Replacements in a nanobody directed at glutaredoxin from Candidatus Nanohalobia

Target glutaredoxin: MSEEIEVFTTPTCPYCTKIKKWLDENNHSYKEHNVGEDKEQAKRMIQRTGQRGVPQTFIGDETVLGFQPDKIEKAIQKEIES

Starting nanobody (VHH): QVQLVESGGGLVQAGGSLRLSCAASGNISNIRTMGWYRQTPGSQRELVATIDLSRLLPAGNTNYVDSVKGRFTISGDNAKNTVYLQMSSLKPEDTAVYYCNLHQYDLRYYIMYFYWGQGTQVTVSS

The two are predicted to dock like this:
Amino acid sequence: MSEEIEVFTTPTCPYCTKIKKWLDENNHSYKEHNVGEDKEQAKRMIQRTGQRGVPQTFIGDETVLGFQPDKIEKAIQKEIES
Amino acid sequence: QVQLVESGGGLVQAGGSLRLSCAASGNISNIRTMGWYRQTPGSQRELVATIDLSRLLPAGNTNYVDSVKGRFTISGDNAKNTVYLQMSSLKPEDTAVYYCNLHQYDLRYYIMYFYWGQGTQVTVSS
Repeated sequence: MSEEIEVFTTPTCPYCTKIKKWLDENNHSYKEHNVGEDKEQAKRMIQRTGQRGVPQTFIGDETVLGFQPDKIEKAIQKEIES
Repeated sequence: QVQLVESGGGLVQAGGSLRLSCAASGNISNIRTMGWYRQTPGSQRELVATIDLSRLLPAGNTNYVDSVKGRFTISGDNAKNTVYLQMSSLKPEDTAVYYCNLHQYDLRYYIMYFYWGQGTQVTVSS
């Protein structure tokens, strides 16, 4: 029922700042992976999605590329109902 | 395809200064930010300084990790797609490989691609 949200970011990415602010304002808990500093999480992100850009949001088995809050909310709702 | 080439590293005595350079080439349209990270053996990379290379402002916004504030200065030359890190009052704990970093936006996904240079060694002797 509960799903862990993971957000892959770098400190200098404006879209990463926006997605974290959106998650905070909407009361979604998440674990942040700073892929500028954490090479292992950068590899995991790229292996799972084939994409090297940030932000990326993992919600259980779902992934959302970039700052797309409508898709993140839809993915969160889907994981709650499954 | 973006290439980043760092230069200016070396050995310096504590209290000394170095100036690092990083030049970007290749498909360098839509650059948003450039910056510097550093890494010591056995540790993750640490963000050191960033600069916003917006062409709307003569001087981009800068940010620094607390441990280098007042000692390091990042600056940019937008015409050459180059950033500099002026390091002053160097301490042995500043010894690291310094990596240049670049973020480039992609309008397709509201996403930022990031790229790394090969790194340049800075060694500060006591």

The target site comprises loop residues T10 to C13 with helical P14, Y15 and K18; loop residues V35 to D38 with helical K39 and M45; the Q51 to P55 loop; and strand residue L65 followed by G66 and F67. Numbering is sequential along each chain and follows no antibody scheme. Residues belong to the nanobody unless marked as the target's.

All structures are computer models, and all effects on binding are predicted from them rather than measured. Each candidate is made from the running best and compared with it. At first this is the starting nanobody, which cannot be placed on the target with confidence.

1. I111F, in CDR3, is predicted to be neutral. An aromatic ring replaces a branched aliphatic side chain, but neither version has a reliable binding geometry, so there are no contacts to compare. The starting nanobody remains the running best.

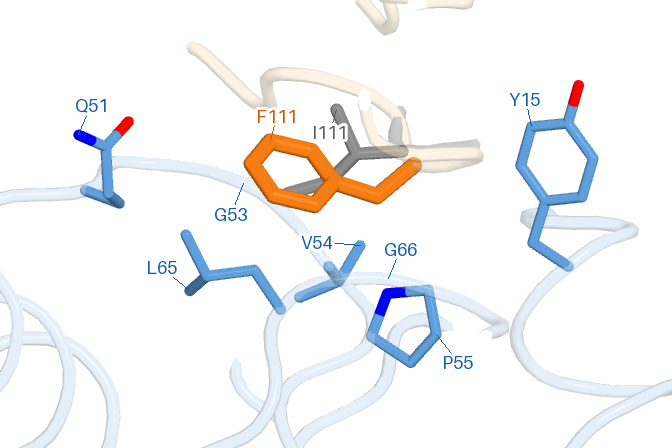
I111F, with the old side chain in gray, the new one in orange, and target residues including G53, V54 and L65 in blue. Dashes in these pictures mark polar contacts in a single prediction; the text counts only contacts that most of the models share.

2. Y109R, in CDR3, has a positive predicted effect and is carried forward. The nanobody can now be placed, with R109 lightly contacting target Q51, L65, G66 and F67. A flexible side chain may fit here more easily than a rigid ring, although such marginal contacts do not establish the cause.

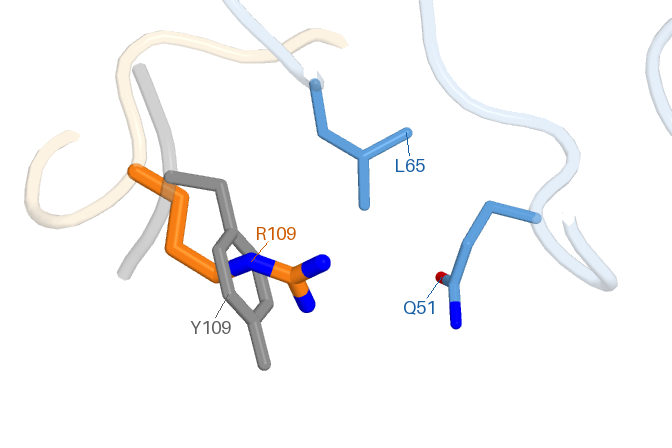
Y109R beside target Q51 and L65.

3. With Y105D, in CDR3, predicted binding is stronger, and the candidate becomes the running best. Y105 has no consistent partner, whereas D105 rests against target Y15 and hydrogen bonds to it. The short carboxylate is a good acceptor for a tyrosine hydroxyl, which plausibly explains the gain.

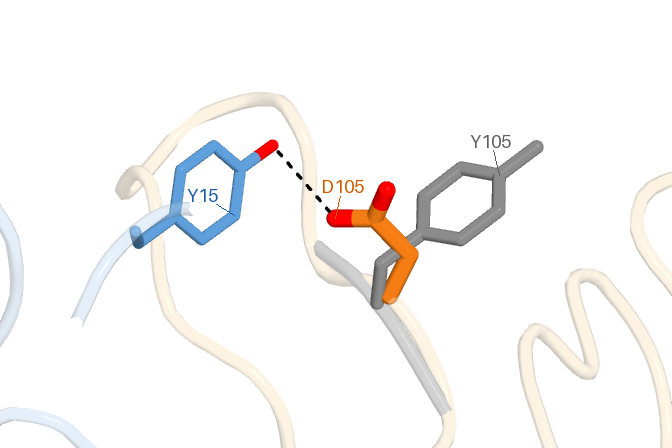
Y105D beside target Y15.

4. R32L in CDR1, with Y110V and I111W in CDR3, is predicted to be strongly deleterious. In the running best, R32 grazes target P14, Y110 lies against target Y15 and F67 and pairs backbones with the latter, and I111 sits on target G53, V54 and G66. The candidate has no dependable placement and is dropped. Tryptophan may be too bulky so near the target backbone, but its effect is not isolated.

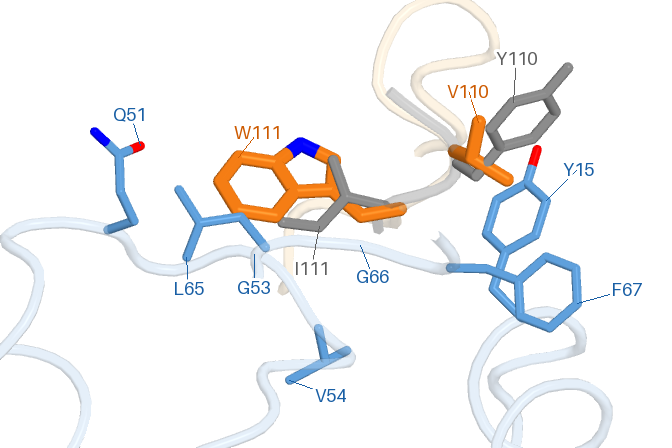
I111W and Y110V with target Y15, G53, V54, G66 and F67.

5. R32P in CDR1 and F114L in CDR3 give much lower predicted affinity, and neither is kept. F114 fills a largely nonpolar patch formed by target T10, V35, M45, R52 and V54, of which leucine reaches only T10 and V54. P32 has no stable contact, while L47 and T50 lose target P11 and T12, respectively. Both reduced burial and a proline-constrained CDR1 could contribute.

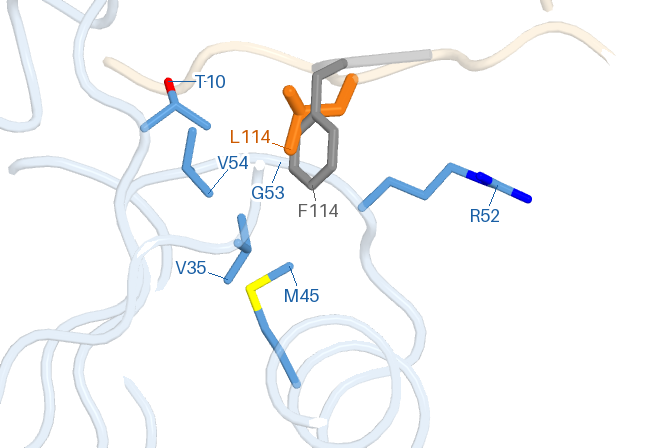
F114L with target T10, V35, M45, R52 and V54.

6. For D105Y, R109Y and F114H, all in CDR3, the predicted effect is strongly negative, and the running best stands. This candidate undoes both accepted replacements, removing the aspartate that bonds to target Y15, and puts a more polar ring at 114. Like the starting nanobody, it cannot be reliably positioned, so the reversions alone might account for the result.

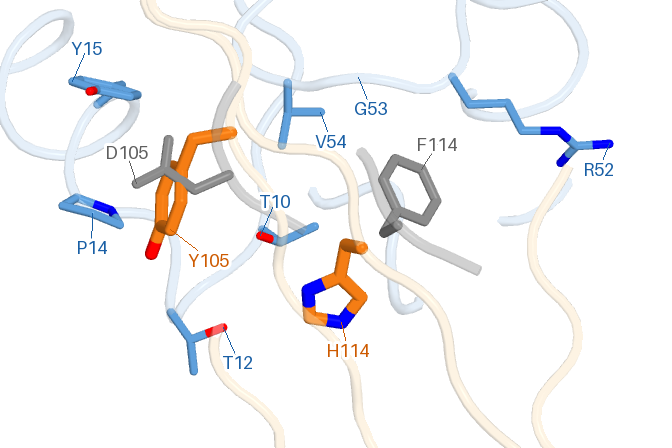
F114H and D105Y with target T10, Y15, R52 and V54.

7. R32L alone, in CDR1, weakens predicted binding and is discarded. Leucine makes fuller contact with target P14 than arginine does, so the contacts do not explain the loss. Arginine may matter through its charge or its influence on loop shape.

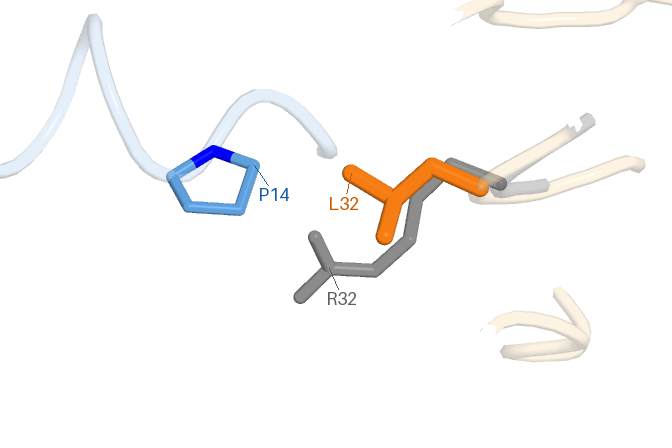
R32L beside target P14.

8. Predicted affinity is lower with the CDR3 replacements D105F, Y110G and I111V, which are not retained. F105 lies against target P14 and Y15 but lacks the hydrogen bond. G110 keeps the backbone bond to target F67 while giving up the side-chain packing, and V111 contacts target G53 and L65 but not V54 or G66. A new backbone bond from R109 to target F67 apparently fails to offset these losses.

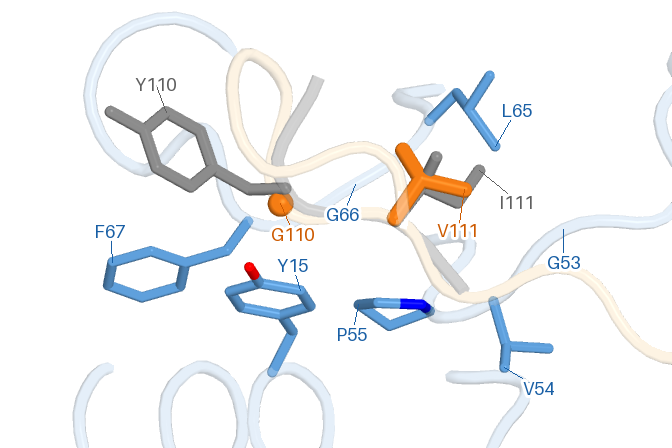
I111V and Y110G with target Y15, G53, L65 and F67.

9. I111T with F114W, both in CDR3, is predicted to be deleterious, leaving the running best unchanged. T111 trades target G66 for L65. W114 reaches target G36 and A42 and bonds to the backbone of target R52, but loses target M45. Either the polar threonine or the larger ring could be responsible.

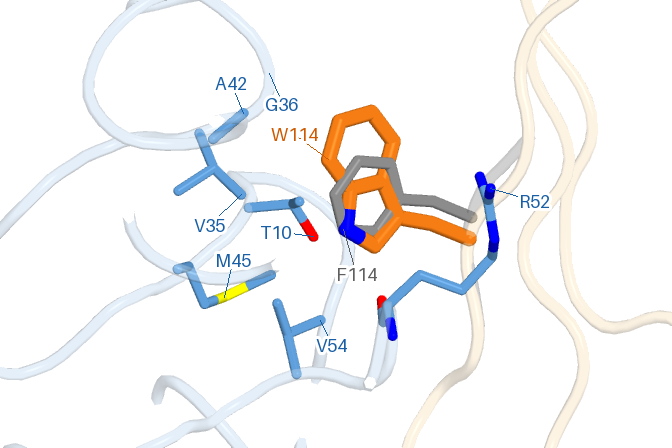
F114W with target V35, G36, A42, M45 and R52.

10. F114E, in CDR3, leaves predicted binding about the same and is not adopted. Glutamate gives up the nonpolar patch and only brushes target T12. The nanobody shifts: framework Y37 and R45 lose contacts with target G36, E37 and K39, while R109 gains a backbone bond to target F67 and contact with target Q68. The neutral result may reflect compensation in the shifted arrangement.

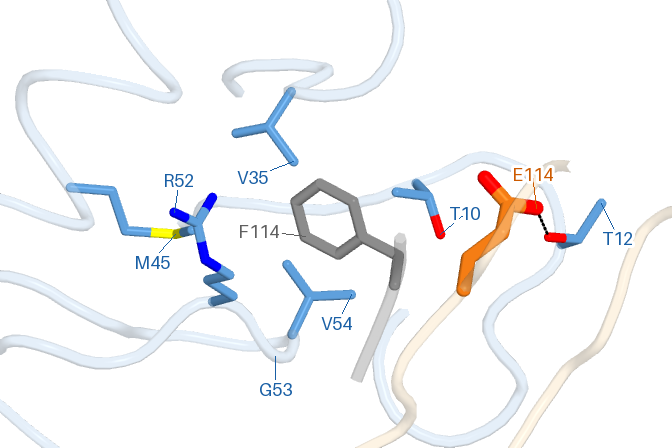
F114E with target T10, T12, V35, M45 and V54.

11. H103I and I111L, in CDR3, make predicted binding much weaker and are discarded. No trustworthy placement remains. Isoleucine cannot reproduce a side-chain hydrogen bond like that from H103 to target T10, and leucine changes the shape presented to target G53, V54 and G66. The two effects cannot be separated.

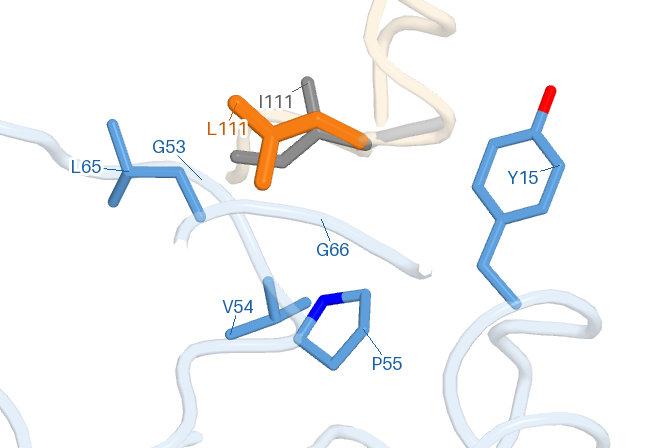
I111L with target G53, V54, L65 and G66.

12. The predicted effect of R32Y, in CDR1, is strongly negative, so R32 stays. This replacement alone leaves the binding geometry uncertain. The slight contact of R32 with target P14 does not explain so large a loss, but the result agrees with R32L in suggesting an indirect role for arginine.

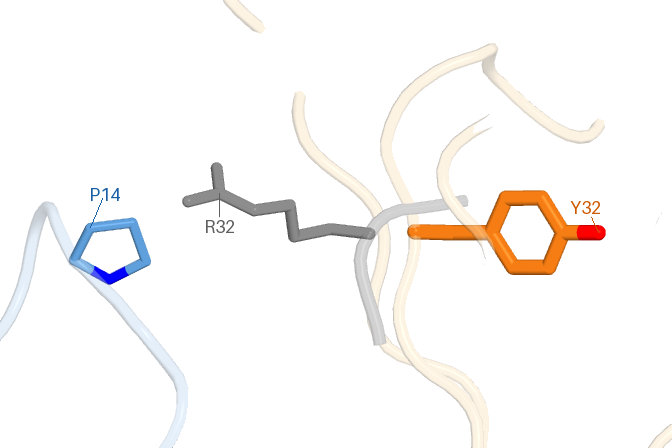
R32Y beside target P14.

13. Y110F, in CDR3, is predicted to be neutral, and the running best is unchanged. Phenylalanine preserves the packing against target Y15 and F67 and the backbone bond to the latter. The hydroxyl of Y110 therefore appears dispensable.

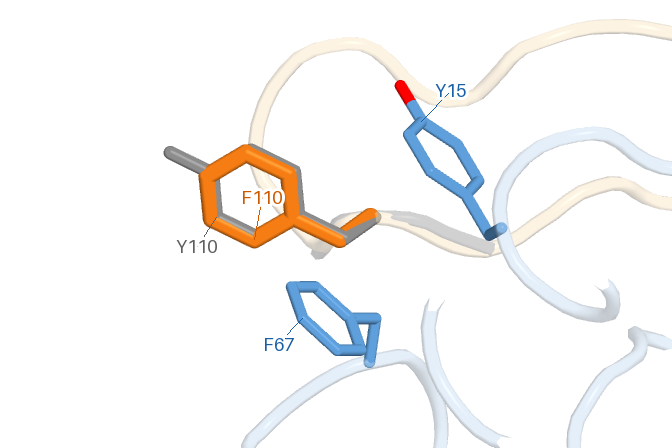
Y110F with target Y15 and F67.

14. F114S, in CDR3, lowers predicted affinity and is not kept. The small serine leaves the nonpolar patch unoccupied, and Y37 and R45 lose contacts with target G36, E37 and K39. R109 gains the same contacts as with F114E, and Y113 bonds to target Q51. Lost burial is a plausible cost, but glutamate also incurs it, and the contacts do not show why only that candidate compensates.

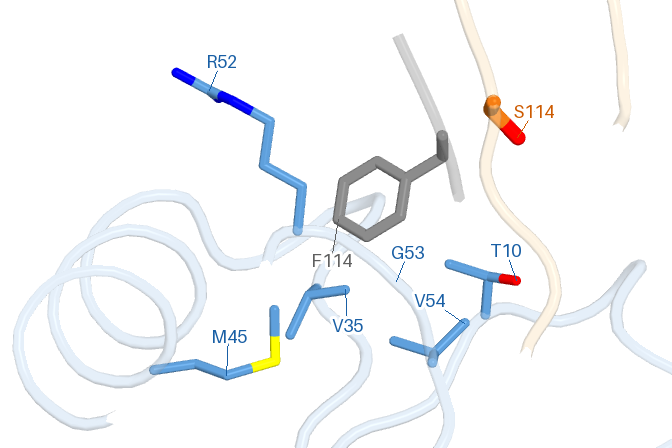
F114S with target T10, V35, M45, R52 and V54.

15. Y110Q, in CDR3, is predicted to be beneficial and enters the running best. Glutamine retains the packing against target Y15 and F67 and the backbone bond, and adds a hydrogen bond to target K18. A ring thus seems unnecessary: the methylene groups can supply the packing while the amide accepts a bond from lysine.

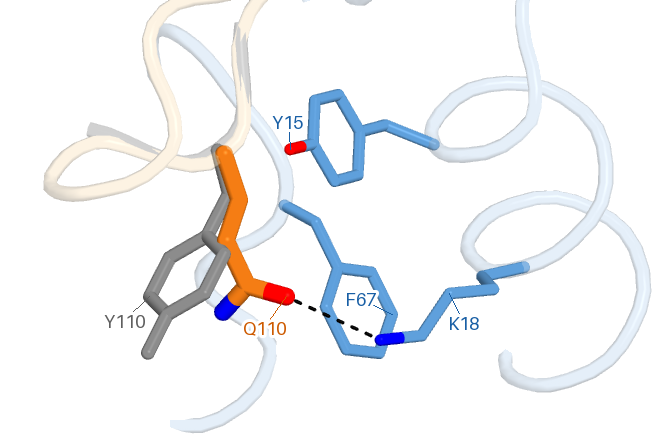
Y110Q with target Y15, K18 and F67.

16. With T33I in CDR1 and Y113W in CDR3, predicted affinity is higher, and both are carried forward. I33 settles against target T12, which threonine only skims. W113 spreads over target Q51, R52 and G53, where tyrosine covers just G53, and F114 also gains that glycine. The broader packing apparently outweighs the loss of the bond from Q110 to target K18, although neither replacement can be credited alone.

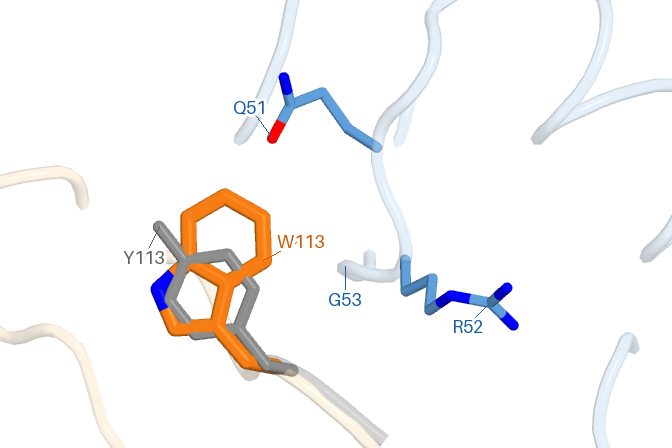
Y113W with target Q51, R52 and G53.

17. H103E, R109M and Y115N, all in CDR3, strengthen predicted binding, and the candidate becomes the running best. E103 keeps the packing and hydrogen bond with target T10 and adds a bond to target T12, as suits a carboxylate facing threonine hydroxyls. M109 lies loosely by target G66 and F67, N115 gains a faint contact with target R52, and I111 loses contact with target L65. The added bond is a plausible explanation, but H103E is not tested alone.

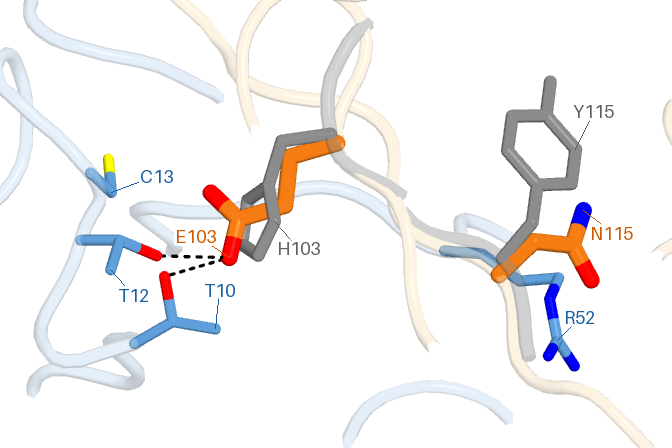
H103E and Y115N with target T10, T12, C13 and R52.

18. For I111H, F114Q and N115Q, in CDR3, predicted affinity is much lower, and none is retained. H111 contacts target L65 in place of G53, V54 and G66. Q114 keeps target V54 and a hydrogen bond to target R52 but loses target V35, M45 and G53, while Q115 remains peripheral. Y37 and L47 also lose target E37, and E103 its packing with target T10. Polar side chains at both 111 and 114 probably loosen the wider interface.

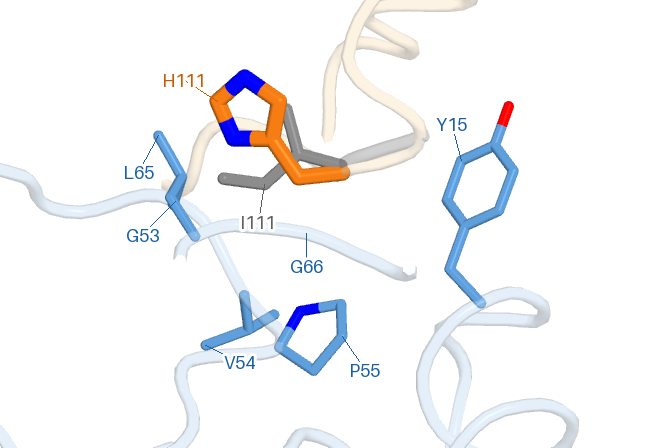
I111H with target G53, V54, L65 and G66.

19. D106V, in CDR3, has a negative predicted effect and is dropped. D106 is in slight contact with target Y15, whereas valine has no lasting partner. I111 exchanges target G66 for L65, and W113 loses target Q51 and G53, although N115 gains a bond to target R52. Aspartate may help hold CDR3 in shape.

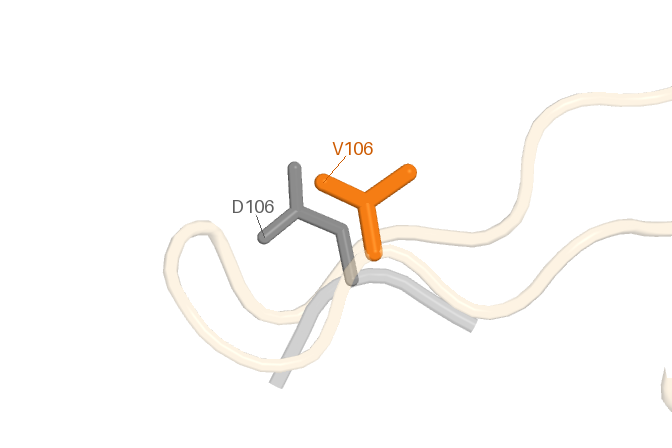
D106V, with no target residue near enough to be drawn.

The overall best is candidate 17, which has a confidently modelled interface and much stronger predicted binding than the starting nanobody. Relative to the start, it carries T33I, H103E, Y105D, Y109M, Y110Q, Y113W and Y115N.

Final nanobody: QVQLVESGGGLVQAGGSLRLSCAASGNISNIRIMGWYRQTPGSQRELVATIDLSRLLPAGNTNYVDSVKGRFTISGDNAKNTVYLQMSSLKPEDTAVYYCNLEQDDLRMQIMWFNWGQGTQVTVSS

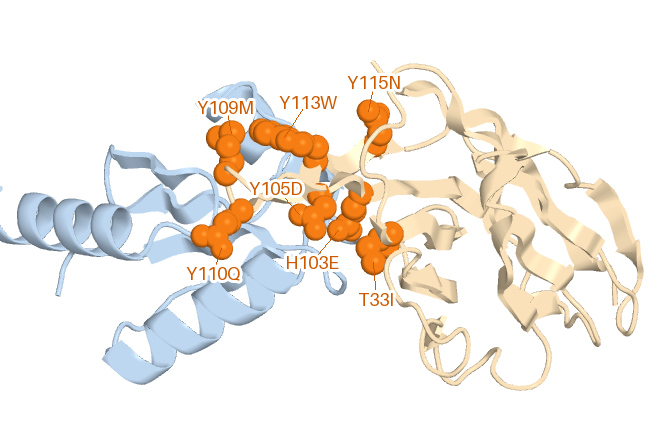
The final complex, with the target in pale blue, the nanobody in pale orange, and side chains that differ from the start as orange spheres.

Against this target, the predictions favor a CDR3 that combines backbone pairing with hydrophobic packing. Q110, M112 and F114 form backbone hydrogen bonds with target F67, V54 and R52, respectively. Isoleucine at 111 fits against target G53, V54 and G66, methionine at 112 covers target C13 to Y15, and a broad aromatic at 113 spans target Q51 to G53. Phenylalanine at 114 fills the patch around target V35 and M45, although glutamate is tolerated in a shifted arrangement.

Around this core, the predictions favor hydrogen-bond acceptors: E103 for target T10 and T12, D105 for target Y15, and Q110 for target K18, a bond present again in the final model. I33, L47 and T50 cover target P11 and T12, while framework Y37, Q44, R45, L47 and W116 engage target G36 to K39.

The predictions argue against leucine or tyrosine at 32 and valine at 106, even though R32 and D106 make little direct contact. They also disfavor tyrosine at 105 or 109 and serine at 114. No candidate that replaces I111 improves predicted binding, so isoleucine is the safer choice, though most of that evidence comes from combined replacements.